# Redesigning a helical binder against a cysteine dioxygenase family protein

The target is a cysteine dioxygenase family protein from Pseudonocardiales.

Target sequence: MRLAAHPEWWRPLVDYRTDTRWYRLLERAEQHEVWLLSWLPGQGTDLHDHGPASGAFAIAAGTLTERVVAAKPGGSPVEVTRALAAGRCRAFGPHYVHQVTNTGAVPAVSVHVYTPGLTMMNRYRVEPGELRHAAAERAGVDW

Starting binder sequence: SDRRYIRGILRFIAFALIDQLEDDGVDAEELEAIAKVAKFLVSSGSSDDELVERLLRALPVKYRAVADDDDNRRRRRRRR

Predicted complex (target, then binder):
């Protein structure tokens, strides 16, 4: 069973913004958060992690490109880039650094679960020989 | 107002994780993350015990007792 086969579960909730990604908190509880996001072509994130949170995101419609970056002692960070079509899912643990972008020509929709709920996110930049911490953003302050 | 959609979305996440586990090998970090999401799905009383049970069975055995990783290691060494 795939999320694309059940648009009735999310389509009435989704919206789109042209100035930035649209996102909506669907549920916040002691142990988790559930979010719905939409991505018009060209929309994406900075390179970031979710601090101590683990989670998963799944593509409900369209395709998203995920760039994953890991620090490598004594060398340039290791990067992997992958396309995620509707129905695909990525699970991640604490301090998993990635960037997600809609590089396609049609809108995308994704569902995100975090456990525990998001308290903060770090942003990064790749520089020669390192994955550099650039900023920290906190729940209730920056979103 | 969103409860029925949340249950459907959680069912979707469970299905997507099962499919990922069945299609490709996943690394240890991914398996730990999936186990934590499965723990949340179990503890939340999400809508479908059979679906959550399928997800747990799709995980390697050492990840199925996801409530406590330290107890999981101790349980492998316990005697009654």
């Amino acid at each position: 069973m795939r999320l694309a086969a059940h648009p009735e579960w999310w389509r009435p909730l989704v919206d789109y913004r042209t100035d930035t990604r649209w996102y909506r908190l669907l549920e916040r509880a002691e142990q988790h958060e559930v979010w719905l996001l939409s991505w018009l072509p060209g929309q994406g994130t900075d390179l970031h992690d979710h601090g101590p949170a683990s989670g998963a995101f799944a593509i409900a419609a369209g395709t998203l490109t995920e760039r994953v970056v890991a620090a490598k002692p004594g060398g340039s960070p290791v990067e992997v880039t992958r396309a995620l079509a509707a129905g695909r899912c990525r699970a991640f643990g604490p301090h998993y650094v990635h960037q997600v972008t809609n590089t396609g020509a049609v809108p995308a929709v994704s569902v995100h679960v975090y456990t525990p709920g998001l308290t903060m996110m770090n942003r990064y930049r790749v520089e020669p020989g390192e994955l550099r911490h650039a900023a920290a953003e906190r729940a209730g302050v920056d979103w | 107002s969103d409860r029925r959609y949340i249950r459907g979305i959680l069912r979707f996440i469970a299905f997507a994780l099962i499919d990922q586990l069945e299609d490709d090998g996943v690394d240890a970090e991914e398996l730990e993350a999936i186990a934590k999401v499965a723990k949340f799905l179990v503890s939340s009383g999400s809508s479908d015990d059979e679906l959550v049970e399928r997800l747990l069975r799709a995980l390697p055995v050492k990840y199925r007792a996801v409530a406590d990783d330290d107890d999981n290691r101790r349980r492998r060494r316990r005697r009654r």

The structures are computed models, and every effect on binding described here is likewise a computed score rather than a laboratory measurement.

## 1. D23N + F40V + D68A

This variant changes three binder residues in the starting design, and together their predicted effect is positive, so it becomes the best design so far. Binder Phe40, on helix 2, lies against target His32, Val113 and Thr115; Val40 keeps His32 and Thr115 but loses Val113. Positions 23 (helix 1) and 68 (helix 4) have no steady target contact before or after. A smaller nonpolar side chain at 40 seems to be tolerated, but the gain can't be assigned to any one change.

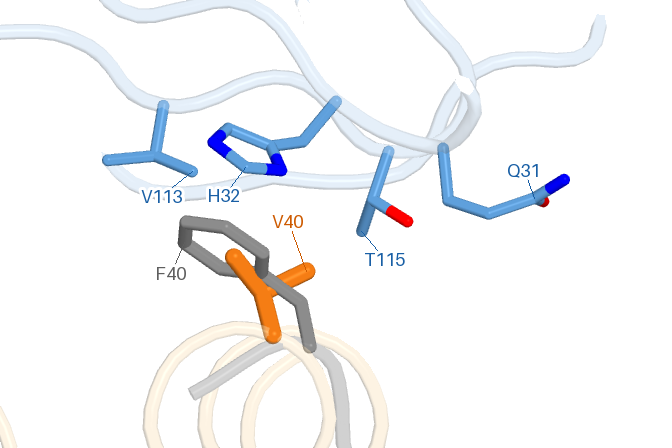
F40V on the binder, with the old side chain in gray, the new one in orange and target residues Gln31, His32, Val113 and Thr115 in blue. Only one of the repeated predictions is pictured each time, with dashes for its possible hydrogen bonds; a bond that most other predictions lack is treated as absent in the text.

## 2. F12M + F15G + E29P

The predicted effect of this triple change is neutral, and the best design so far stays as it was. On helix 1, Phe12 fills a pocket formed by target Trp9, Ala58, Ile59, Ala60, Gly87 and Val111, whereas Met12 meets only Leu3 and Trp9. Phe15 gives up its contact with Arg2. On helix 2, Glu29 loses its contacts with Gly93 and His95, including a hydrogen bond to the His95 backbone. Binder Leu51 gains Met1, but the contacts don't explain why so much loss costs so little.

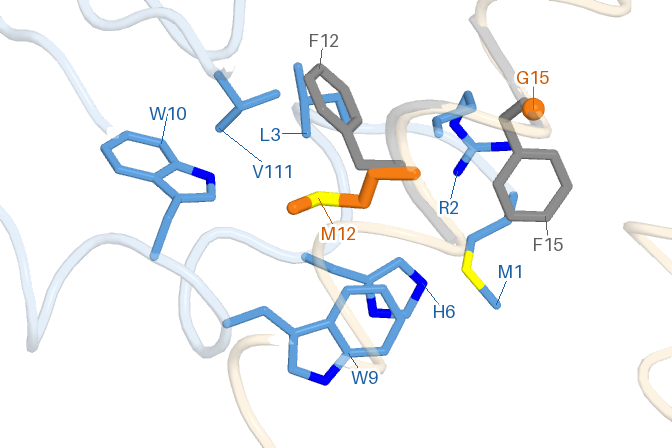
F12M and F15G on the binder, near target residues Leu3, Trp9 and Val111, with Met1, Arg2, His6 and Trp10 also drawn.

## 3. R4E

Reversing the charge at position 4 of helix 1 has a neutral predicted effect, so the change isn't carried forward. Neither Arg4 nor Glu4 has a steady contact with the target, which probably leaves the new charge little to act on.

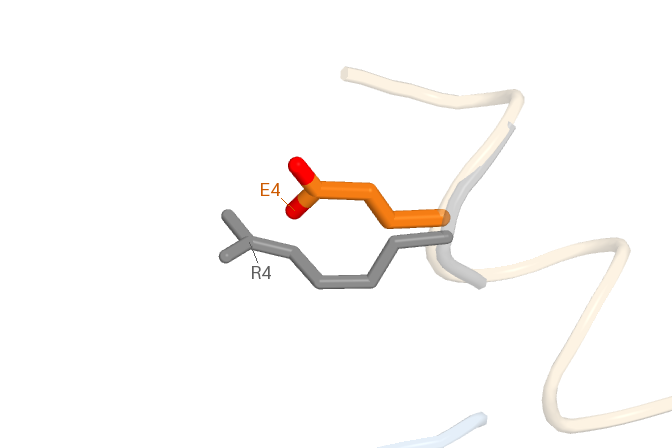
R4E on the binder, where no target residue is close enough to be drawn.

## 4. Q20L

This single change on helix 1 has a positive predicted effect, and the variant becomes the best design so far. Gln20 only grazes target Cys89, Arg90 and Ala91, while Leu20 settles firmly against Cys89 and Arg90. A likely reason is that a nonpolar side chain suits close packing here better than a polar amide does. Binder Ile6 also picks up Val34.

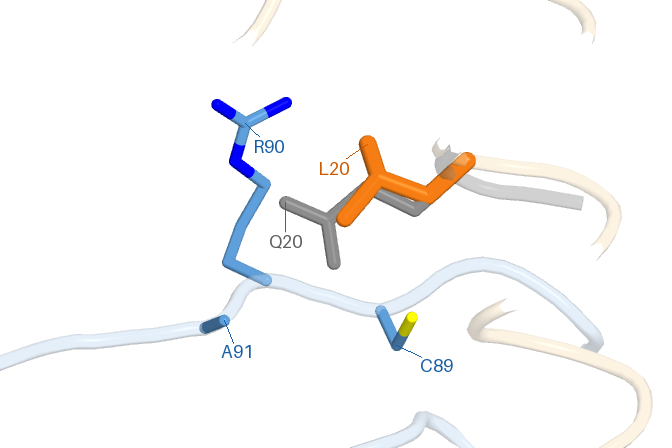
Q20L on the binder, beside target residues Cys89, Arg90 and Ala91.

## 5. G8A + I9V + V26L

Here the predicted effect is neutral, and the best design so far is unchanged. On helix 1, Ala8 makes a firmer contact with target Trp9 than Gly8 does, and Val9 keeps Val111 while adding Trp9. Residue 26, in the loop after helix 1, stays at the margin of Arg90 either way. The added contacts are small, nonpolar ones, perhaps too modest to matter.

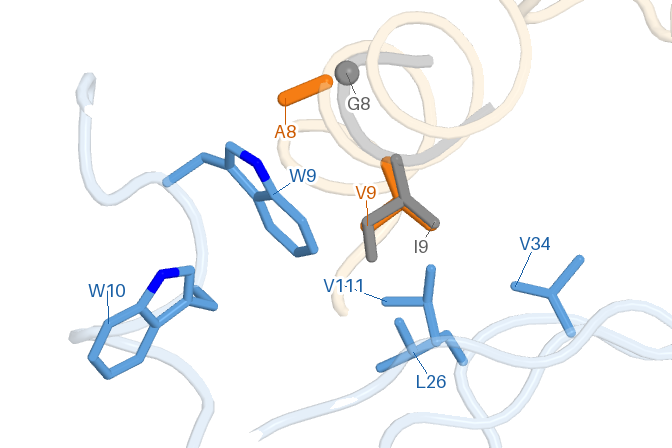
G8A and I9V on the binder, with target residues Trp9, Trp10, Leu26, Val34 and Val111.

## 6. D19N

Removing this negative charge from helix 1 has a neutral predicted effect, so Asp19 remains. Asp19 forms a salt bridge with target Arg88, and Asn19 has no steady contact. Binder Asp24 also pairs with Arg88 in the best design so far, which may cushion the loss. Elsewhere, Phe15 gains Met1 and Glu29 gains a hydrogen bond to His95.

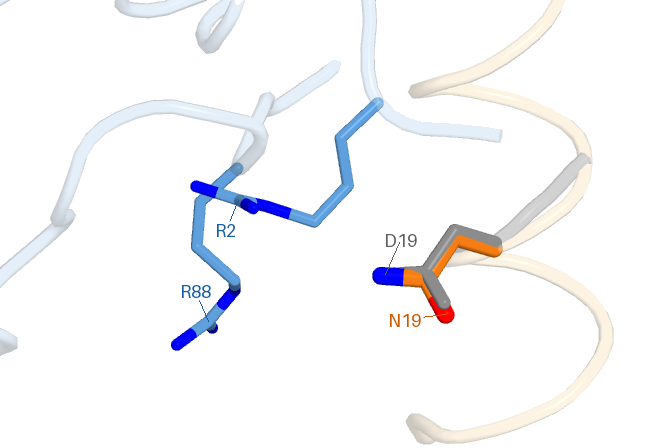
D19N on the binder, with target residues Arg2 and Arg88.

## 7. G8A

Taken alone, this helix 1 change has a neutral predicted effect and isn't kept. Gly8 lies loosely near target Leu3 and Trp9; Ala8 sits more firmly against Trp9. One added methyl group offers little new nonpolar surface, which may be why nothing shifts.

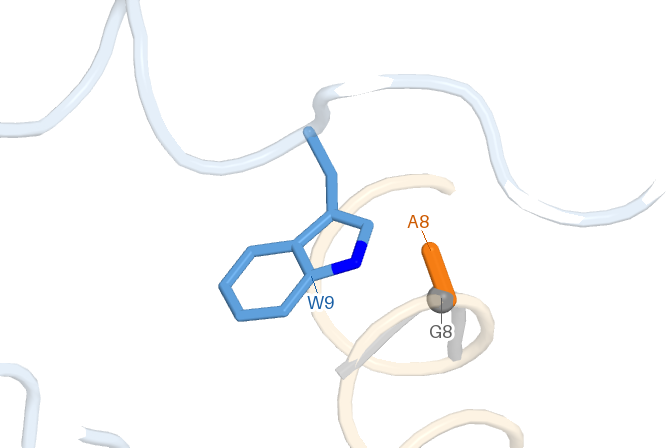
G8A on the binder, beside target residue Trp9.

## 8. A16G

Trimming this helix 1 residue to glycine leaves the predicted effect neutral, and the best design so far stands. Ala16 rests against target Cys89, while Gly16 makes only weak contact with Gly87 and Cys89. Leu20 loses Cys89 as well, but Leu17 gains Ala56 and Glu29 gains a hydrogen bond to His95. These gains may offset the losses.

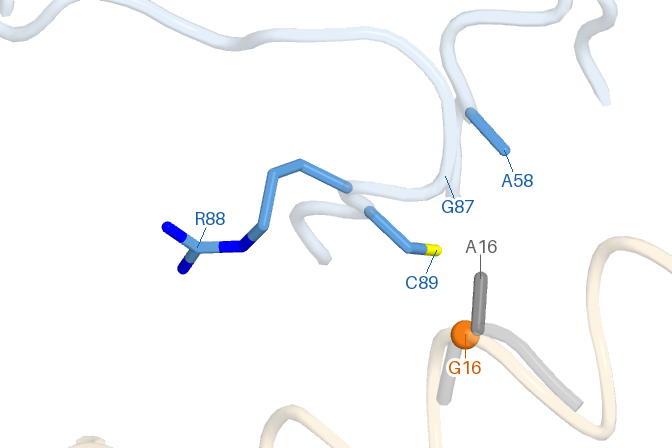
A16G on the binder, with target residues Ala58, Gly87, Arg88 and Cys89.

## 9. N72P

Proline at position 72 of helix 4 has a neutral predicted effect, so asparagine stays. Neither residue has a steady target contact, which probably accounts for the result. The one interface difference is a new hydrogen bond from Glu29 to target His95.

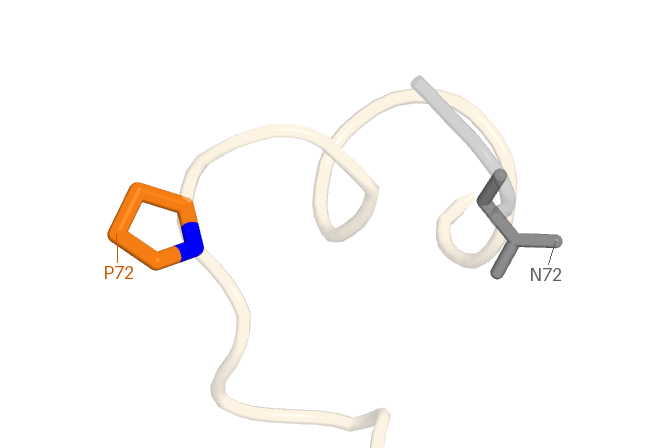
N72P, with the old binder laid onto the new pose and no target residue close enough to be drawn.

## 10. I6F + A33E + K36E

The predicted effect of this triple change is strongly negative, and the best design so far is kept. On helix 1, Phe6 holds the same target neighbours as Ile6: Leu26, Glu27 and Val34. On helix 2, Ala33 lies against Phe92; Glu33 also reaches Ala91 and Gly93 and hydrogen-bonds to Ser54. Residue 36 stays peripheral, near Thr115. Phe12 loses Gly87 and Leu20 loses Arg90. Placing two acidic side chains here, one against nonpolar Phe92, may be costly, but no single change can be blamed, and the contact list alone wouldn't foretell so large a drop.

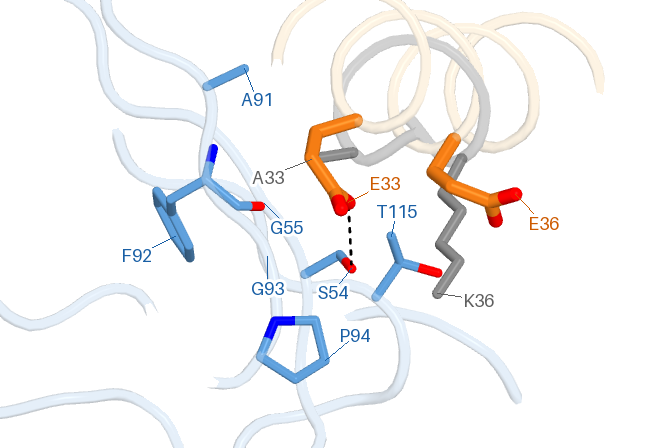
A33E and K36E on the binder, near target residues Ser54, Ala91, Phe92 and Thr115, with Gly55, Gly93 and Pro94 also drawn.

## 11. Y5L + I9V + L41F

This combination has a neutral predicted effect and isn't carried forward. On helix 1, Leu5 keeps target Trp9 and Leu13 but loses Pro12, while Val9 keeps Val111 and adds Trp9. Residue 41, on helix 2, has no steady target contact in either form. Small losses at Ile6 and Phe12 accompany small gains at Glu30 and Val37, so the nonpolar contact may roughly balance out.

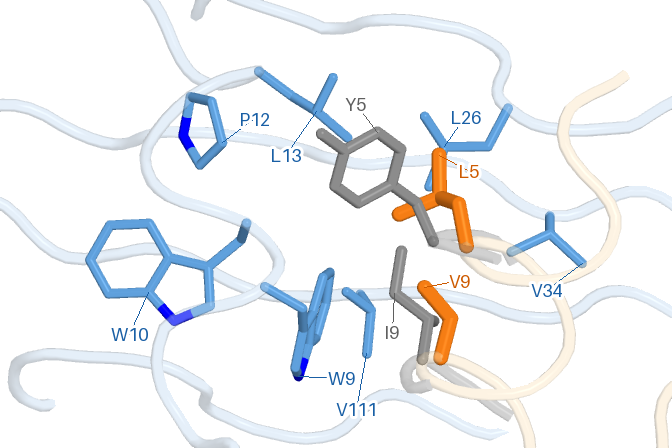
Y5L and I9V on the binder, with target residues Trp9, Trp10, Pro12, Leu13, Leu26, Val34 and Val111.

## 12. G8A + I9V + A33G

For this trio the predicted effect is neutral, leaving the best design so far in place. Ala8 and Val9, on helix 1, both rest against target Trp9, and Val9 retains Val111. On helix 2, Gly33 loosens the contact with Phe92. Glu29 and Glu30 move onto Tyr96, while Tyr5 loses Pro12 and Ile6 loses Val34. Gains and losses may cancel.

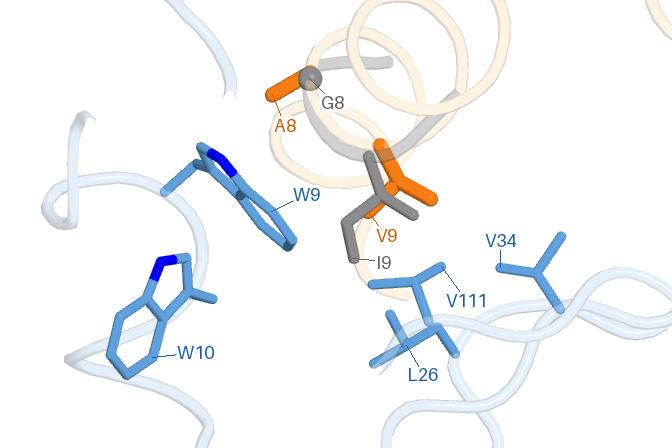
G8A and I9V on the binder, with target residues Trp9, Trp10, Leu26, Val34 and Val111.

## 13. Y5L

On its own, this helix 1 change has a neutral predicted effect, and Tyr5 stays. Leu5 still covers target Trp9 and Leu13 but no longer reaches Pro12. Val37 gains Val113, and Phe12 loses Gly87. A nonpolar side chain without an aromatic ring appears sufficient here.

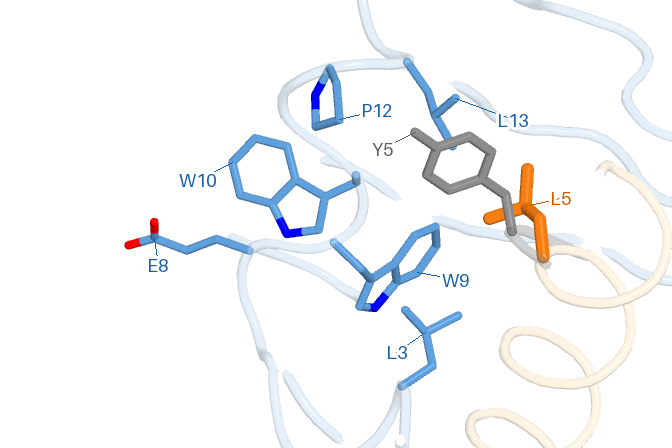
Y5L on the binder, with target residues Leu3, Glu8, Trp9, Trp10, Pro12 and Leu13.

## 14. E29A + E53A + V61K

The predicted effect is again neutral, and none of these changes is kept. On helix 2, Ala29 gives up the contacts with target Gly93 and His95, along with the hydrogen bond to the His95 backbone. Position 53, on helix 3, and position 61, in a loop, have no steady target contact before or after. Glu29's polar contacts may therefore contribute little, though the other two changes could mask a cost.

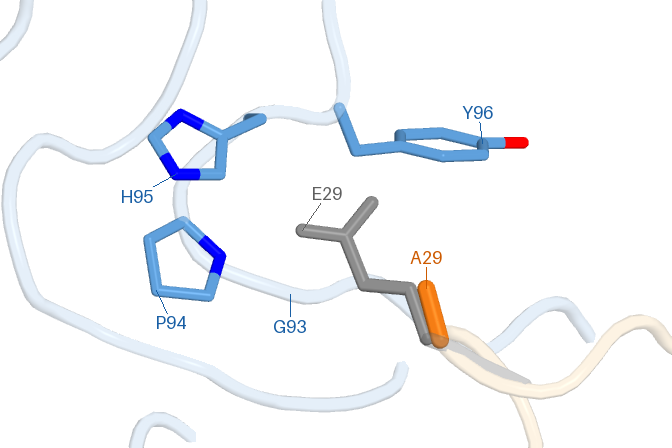
E29A on the binder, with target residues Gly93, Pro94, His95 and Tyr96.

## 15. R7Q

Swapping this helix 1 arginine for neutral glutamine has a neutral predicted effect, so Arg7 remains. Neither side chain has a steady target contact, so losing the charge probably matters little. Ile6 loses Val34, while Glu29 gains a hydrogen bond to His95.

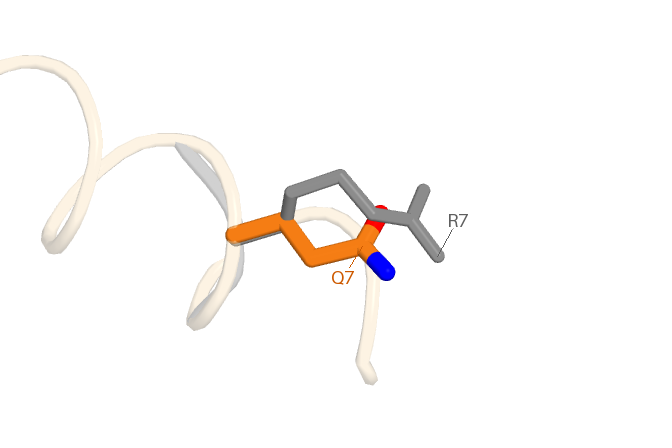
R7Q on the binder, where no target residue is close enough to be drawn.

## 16. Y5R + R11K + I13V

These three helix 1 changes have a neutral predicted effect, and the best design so far is retained. Arg5 keeps all of Tyr5's target neighbours, Trp9, Pro12 and Leu13, and Val13 keeps Val111 and Val113. Residue 11 goes from a slight brush with Leu3 to no steady contact. The preserved contacts at 5 and 13 may explain the small overall change.

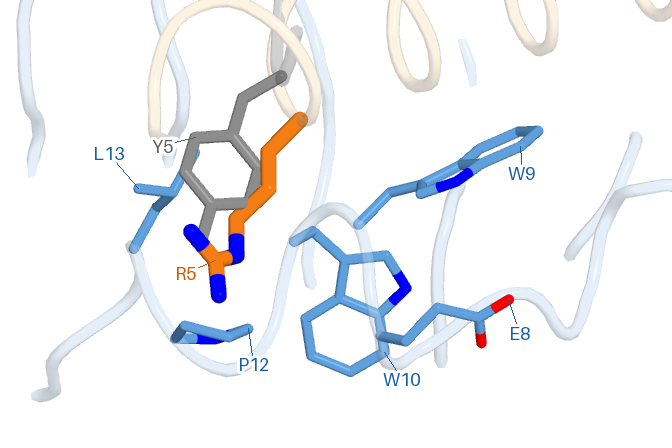
Y5R on the binder, with target residues Glu8, Trp9, Trp10, Pro12 and Leu13.

## 17. A33G

Tested alone on helix 2, this change has a neutral predicted effect and isn't kept. Ala33 lies against target Phe92, whereas Gly33 touches Ser54, Gly55, Ala91 and Phe92 only lightly. Glu29 and Glu30 gain contacts with Tyr96, which may compensate for the lost methyl group.

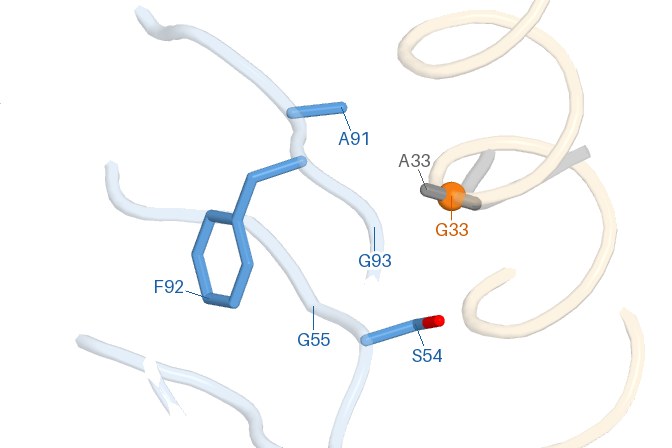
A33G on the binder, with target residues Ser54, Gly55, Ala91, Phe92 and Gly93.

## The final design

The overall best is the variant from trial 4, carrying D23N + F40V + D68A + Q20L. Relative to the starting design, its predicted effect is strongly positive.

Final binder sequence: SDRRYIRGILRFIAFALIDLLENDGVDAEELEAIAKVAKVLVSSGSSDDELVERLLRALPVKYRAVAADDDNRRRRRRRR

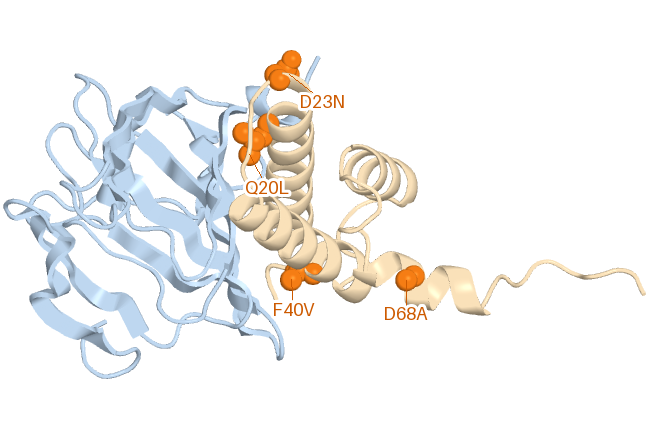
The whole final complex, with the target in pale blue, the binder in pale orange and the side chains that differ from the start as orange spheres.

## What this target wants from a binder

The predictions favor two helices that cover a largely nonpolar surface edged with arginines. On helix 1, Ile6, Ile9, Phe12, Ile13, Ala16, Leu17 and Leu20 form the main nonpolar face. Position 20 gives the clearest lesson: leucine is favored over glutamine beside target Cys89 and Arg90. Positions 9 and 13 accept valine in mixed variants, position 16 accepts glycine, and position 5 accepts leucine alone or arginine in combination. Methionine at 12 also scores evenly, but only alongside other changes.

On helix 2, Ala33, Ile34, Val37 and Val40 continue the nonpolar face. Position 33 suits a small residue, alanine or glycine. Valine at 40 belongs to a favorable trio, so its own share is unknown.

Acidic residues can pair with the target's arginines: Asp2 with Arg24, Asp19 and Asp24 with Arg88, and Glu30 with Arg90. Yet Asp19 is replaceable by asparagine, and Glu29's contacts near His95 look dispensable in mixed variants.

The main thing to avoid is the combination of phenylalanine at 6 with glutamates at 33 and 36. The glutamates are the likelier problem, but that remains an inference. Changes at positions away from the target, such as 4, 7 and 72, are predicted to do little.